# Reading a nanobody interface with a LacI family regulator

The starting design is a nanobody that the model cannot place on its target with confidence, so it has no dependable contacts to inspect. The target is a LacI family DNA-binding transcriptional regulator from Woeseia sp., possibly just one domain of it. All structures and outcomes here come from computer prediction, not from laboratory measurement.

Target sequence: MISNSPTSDATLSDVAERAGVSIKTASRVVNNEEHVRPTTRAQVLAAVVALNYRPNEYARYLASRRSSHRP

Starting nanobody: QVQLQESGGGLVQAGGSLRLSCAASGGTFAGMNGAWFRQAPGKAREFAAGINPFGDRTDYEDSVKGRFTISRDNAKNTMYLQMNSLKPEDTAVYYCAANYNLRGFDFGPEGSYDYWGKGTQVTVSS

Co-folded model of the target and the binder:
Amino acid sequence: MISNSPTSDATLSDVAERAGVSIKTASRVVNNEEHVRPTTRAQVLAAVVALNYRPNEYARYLASRRSSHRP
Amino acid sequence: QVQLQESGGGLVQAGGSLRLSCAASGGTFAGMNGAWFRQAPGKAREFAAGINPFGDRTDYEDSVKGRFTISRDNAKNTMYLQMNSLKPEDTAVYYCAANYNLRGFDFGPEGSYDYWGKGTQVTVSS
Repeated sequence: MISNSPTSDATLSDVAERAGVSIKTASRVVNNEEHVRPTTRAQVLAAVVALNYRPNEYARYLASRRSSHRP
Repeated sequence: QVQLQESGGGLVQAGGSLRLSCAASGGTFAGMNGAWFRQAPGKAREFAAGINPFGDRTDYEDSVKGRFTISRDNAKNTMYLQMNSLKPEDTAVYYCAANYNLRGFDFGPEGSYDYWGKGTQVTVSS
């Protein structure tokens, strides 16, 4: 199967709460949107790593080279 | 602003080993994908190795698989490239690169990276 990240129950809401930001702000950081203050981005990313938060990953990534996929 | 700085390059005999480091400053490496690219004389800069933000997913260009190992230490804000069994064709300027894309990610496309180091020369002599 795609190499699922280690199991994580963390949600975007959990990331937002831990980082002390709104869910919309956490979403912007997780989706790498521009115009987020550097300090806010760092807070959210620290929460992402601390909680092992894993947004959806490659659907078909099974090897370094895949069918319609490219790493 | 995140700034990346490579170190550990130099001259090494074929068959030898080097360990490159990429230190991040002015921000955190946490949450970033990392990669090493290399540019041999007269060639385009090409992907060598990539690592996800959590350190548990990596990818390598075919010619370096089994010889190179990418790793990261988020506590030290640093990424590494351990290069073993070096060959003359590994001679290149090596660049570290990073971006914040936490979604499923193809490490190879050069245009996906927002932050780049200035490069470190690796020269492998026979």

Residues are numbered sequentially along each chain, without an antibody numbering scheme. Each step makes a mutation in the incumbent, the best design so far, and is compared with it.

## CDR3 and binder position 54

Q: What does R103M, which removes a positive charge from CDR3, do to the starting design?

A: It ranks about the same and is not kept. The pose is uncertain with either arginine or methionine, so there are no contacts to compare.

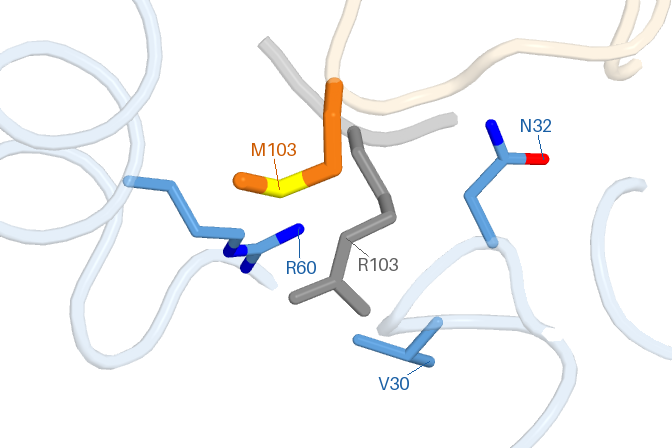
R103M near target V30, N32 and R60, with the old side chain in gray, the new one in orange and target residues in blue. Only one of the repeated predictions is pictured each time, with dashes for its possible hydrogen bonds; the text follows the consensus of the predictions, so the two can differ.

Q: How does F54V, a small branched side chain in place of a CDR2 ring, fare?

A: It ranks worse, and F54 stays. Valine is still hydrophobic but offers less surface. That may matter, though no reliable pose shows why.

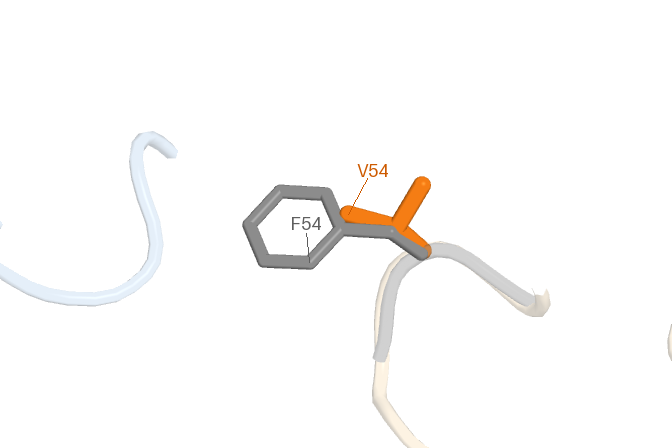
F54V, with no target residue close enough to draw.

Q: What about R103K, which keeps the positive charge?

A: Predicted binding is essentially unchanged, and the placement stays unsettled. This background shows no clear preference among arginine, lysine and methionine, and R103 remains.

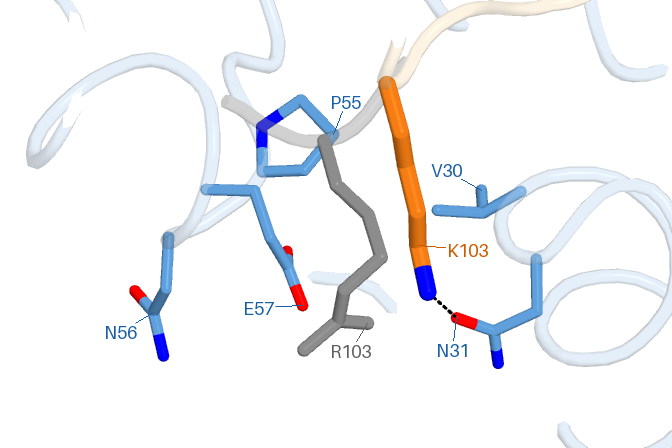
R103K with target V30, N31, P55, N56 and E57.

Q: What follows from F105S, which trades a CDR3 ring for a small polar group?

A: The variant ranks level with the incumbent and is set aside. With neither design convincingly docked, the tie says little about what the ring could contribute.

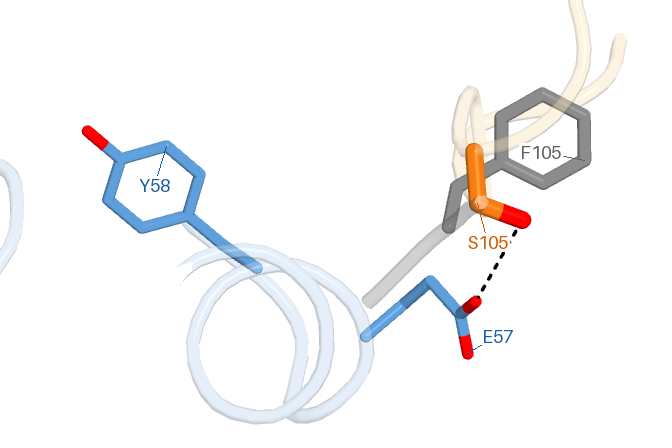
F105S with target E57 and Y58.

Q: How does F107L, an aromatic-to-aliphatic swap in the same loop, compare?

A: It ranks about the same, so F107 stays. Both side chains are hydrophobic, and neither yields a trustworthy pose.

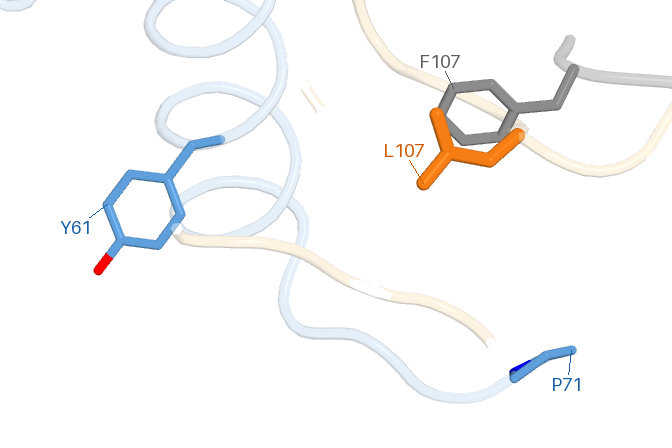
F107L with target Y61 and P71.

Q: What happens when G104L gives a CDR3 glycine a side chain?

A: Predicted binding hardly moves. Leucine adds bulk and restricts the backbone, but the nanobody's position remains uncertain and the glycine is retained.

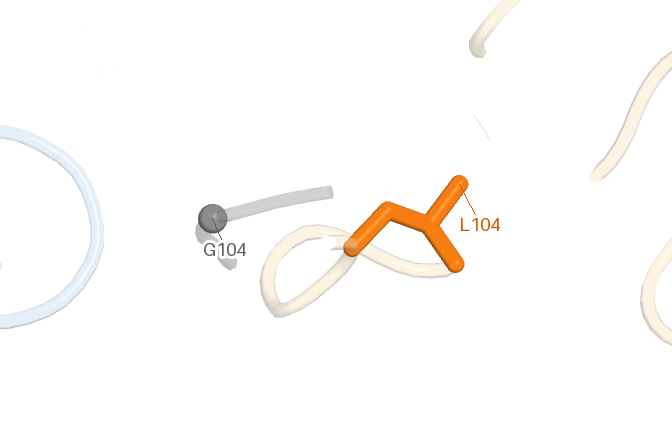
G104L, with no target residue near enough to show.

Q: And D106S, which takes a negative charge out of CDR3?

A: The ranking is about unchanged, and the mutation is left behind. No partner can be assigned to either aspartate or serine.

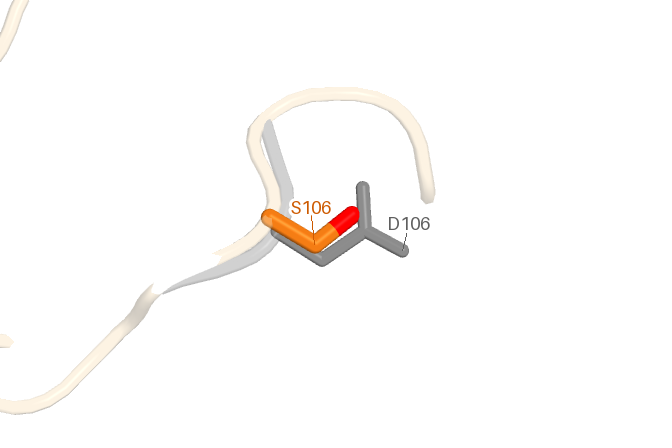
D106S, with no target residue within drawing range.

Q: What is the effect of F54A, which leaves only a methyl group at this CDR2 position?

A: Predicted binding is reduced, and the incumbent stands. As with valine, lost hydrophobic surface is a possible cause, but there are no dependable contacts to confirm it.

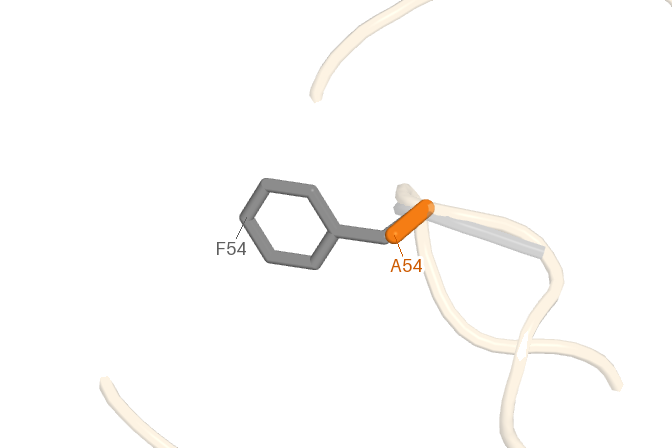
F54A, with no target residue close enough to appear.

Q: How does F54L, with a larger aliphatic side chain, do?

A: It too ranks worse and is dropped. Valine, alanine and leucine all fall short, which suggests that the ring's size or flat shape matters beyond being hydrophobic. The pose is still too uncertain to check this.

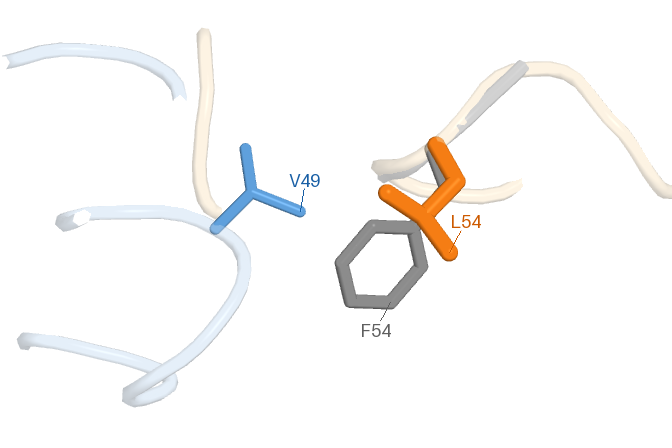
F54L with target V49.

Q: What does Y100R, a positive charge in place of a CDR3 tyrosine, bring?

A: It ranks worse, with no reliable placement before or after to explain the result. The starting design remains the incumbent.

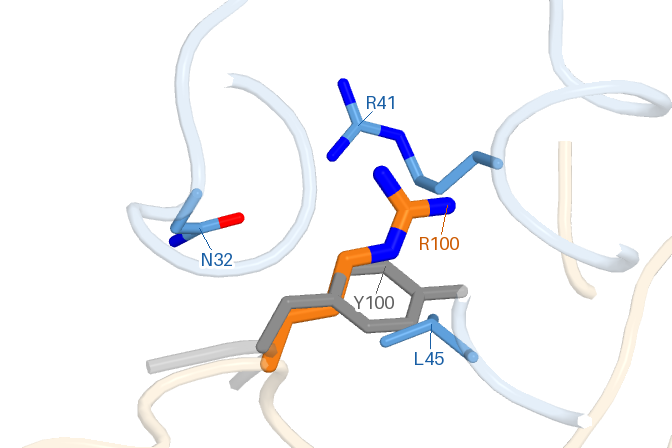
Y100R with target N32, R41 and L45.

## CDR1 and the start of CDR3

Q: What comes of A30V, which adds two methyl groups in CDR1?

A: Predicted binding is improved, and this variant becomes the incumbent. With alanine there is no clear pose. With valine the model settles on one, in which binder V30 rests against target A46 and V49.

Those two residues lie about a turn apart on one helix and form a small nonpolar patch. Valine plausibly covers it better than alanine can, helping to fix the nanobody in place.

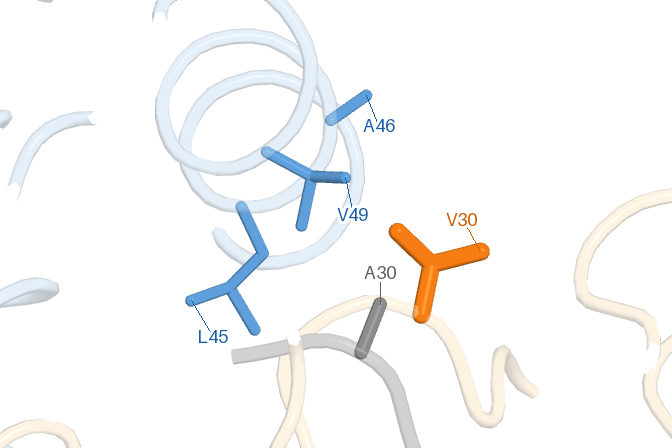
A30V with target L45, A46 and V49.

Q: How does Y100R fare on the design carrying A30V?

A: It ranks far worse and is rejected. In the incumbent, binder Y100 lies against target R41 and L45, further along the same helix. With arginine, the model no longer finds a dependable pose.

A tyrosine ring can lie on both a leucine and the long stem of an arginine. The replacement gives up that ring and would bring a positive charge close to target R41. Either effect could contribute, and both are consistent with this mutation's earlier loss.

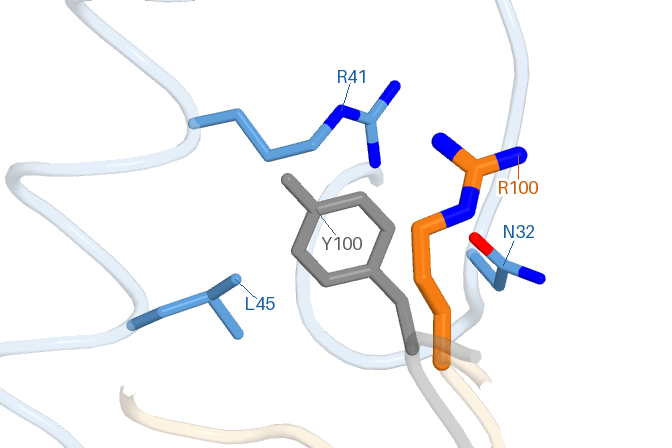
Y100R in the A30V background, with target N32, R41 and L45.

## CDR2 and binder position 102

Q: What does F54Y, which adds a hydroxyl to the ring, change?

A: Predicted binding is about the same, so F54 is retained. Binder F54 touches target V48, V49, N52 and R54, where the helix gives way to a loop. Tyrosine keeps those contacts and adds a hydrogen bond to the backbone of target Y53.

The extra bond brings no clear gain, perhaps because a hydroxyl must give up water to form it. Together with the aliphatic substitutions, tested on the starting design, this points to the aromatic ring as the useful feature.

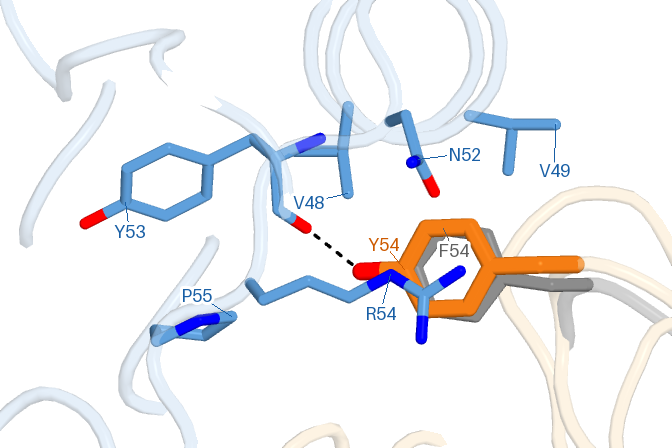
F54Y with target V48, V49, N52, Y53, R54 and P55.

Q: What happens with L102A, which shortens a CDR3 side chain?

A: The design ranks worse, and the leucine stays. Binder L102 nestles among target V30, L45, V48 and P55, whereas the alanine variant cannot be placed with confidence.

These nonpolar residues come from separate stretches of the target chain. Leucine reaches them all, and alanine is probably too short to fill the space between them.

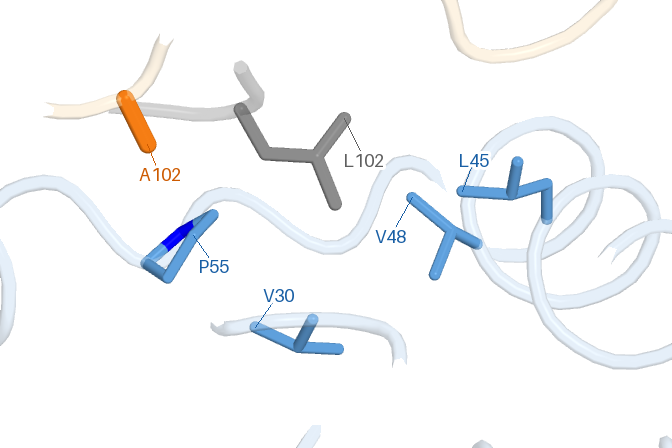
L102A with target V30, L45, V48 and P55.

Q: How does D56Q, an amide in place of a CDR2 carboxylate, compare?

A: Predicted binding is sharply reduced, and the mutation is discarded. Binder D56 forms a salt bridge with target R54. With glutamine, the pose as a whole becomes uncertain.

Glutamine can make hydrogen bonds but cannot balance arginine's charge, so the ion pair looks like an important anchor. Glutamine is also longer, and this step does not separate charge from fit.

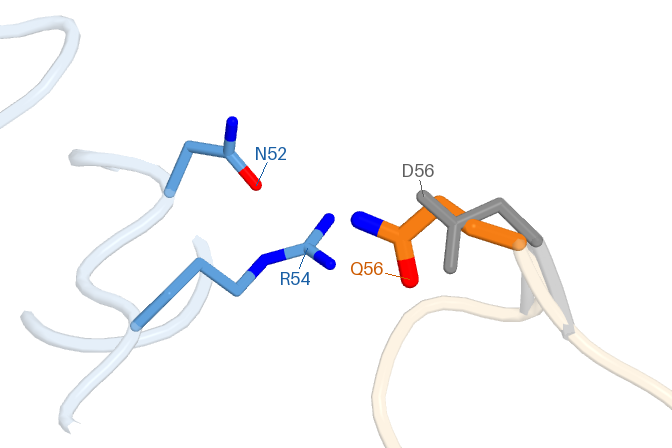
D56Q with target N52 and R54.

Q: What results from P53L, which replaces a proline in CDR2?

A: It ranks better and joins A30V in the incumbent. Binder P53 only grazes target V49, while leucine packs against it. The pose also shifts, and binder T28 loses its contact with target A42.

Fuller coverage of V49, which binder V30 and F54 also touch, may outweigh that loss. Removing proline frees the loop's backbone too, so the gain need not come from side-chain packing alone.

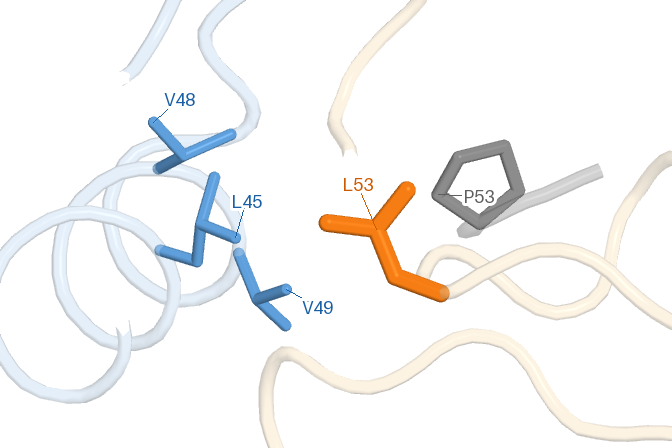
P53L with target L45, V48 and V49.

## The middle of CDR3

Q: What does R103M do in the design carrying A30V/P53L?

A: Predicted binding is improved, and the mutation is kept. Binder R103 rests on target P55. Methionine keeps that contact, extends to target E57, Y58 and Y61, and makes a backbone hydrogen bond with target N32. Elsewhere, binder F54 and L102 gain contact with target Y58, and binder F105 gains a backbone hydrogen bond with target Y61.

A flexible, uncharged side chain suits proline and tyrosine surfaces, and may let the neighboring residues settle closer. The same mutation makes no clear difference in the starting design, so its benefit seems to depend on the setting created by A30V/P53L.

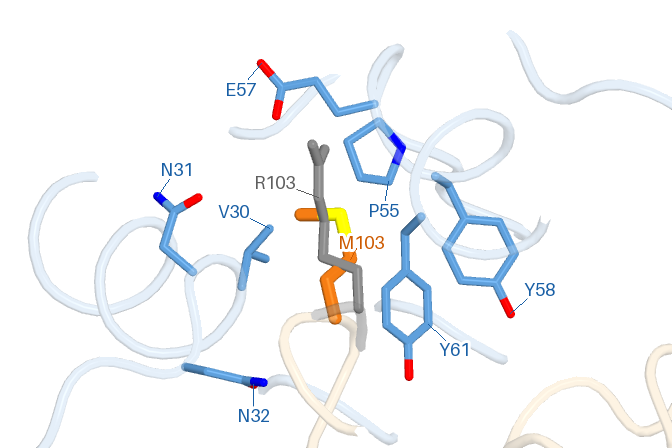
R103M in the A30V/P53L background, with target V30, N31, N32, P55, E57, Y58 and Y61.

## What this target wants from a binder

The best design overall carries A30V/P53L/R103M. It ranks far better than the start, and its predicted interface is moderately confident.

Final nanobody: QVQLQESGGGLVQAGGSLRLSCAASGGTFVGMNGAWFRQAPGKAREFAAGINLFGDRTDYEDSVKGRFTISRDNAKNTMYLQMNSLKPEDTAVYYCAANYNLMGFDFGPEGSYDYWGKGTQVTVSS

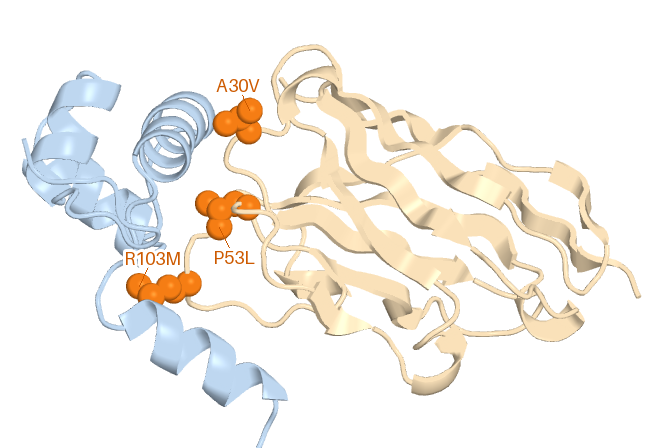
The whole final complex, with the target in pale blue, the binder in pale orange and the side chains that differ from the start as orange spheres.

The predictions favor nonpolar coverage of the target helix running from R41 to V49. Binder V30 covers target A46 and V49, binder L53 adds to the packing on V49, and the ring of binder Y100 lies across target R41, A42 and L45. Binder position 54 does best with an aromatic ring at the end of that helix, with phenylalanine and tyrosine about equal.

Next to the helix, they favor a side chain with leucine's reach at binder position 102, against target V30, V48, P55 and Y58. Once the other two mutations are present, methionine is preferred to arginine at 103, facing target P55, Y58 and Y61. The main polar anchor appears to be binder D56, paired with target R54.

The modelled interface also includes hydrogen bonds from binder N101 and the CDR3 backbone to target N32. Binder R57 touches target L62 but sits near the like charge of target R65. Neither N101 nor R57 is mutated here, so their importance is unknown. The ties at binder positions 104 to 107 all come from an uncertain pose and do not show that those positions are free to vary.

The predictions argue against replacing the ring at binder position 54 with an aliphatic side chain, putting arginine at 100, shrinking 102 to alanine, or exchanging the acid at 56 for a neutral amide.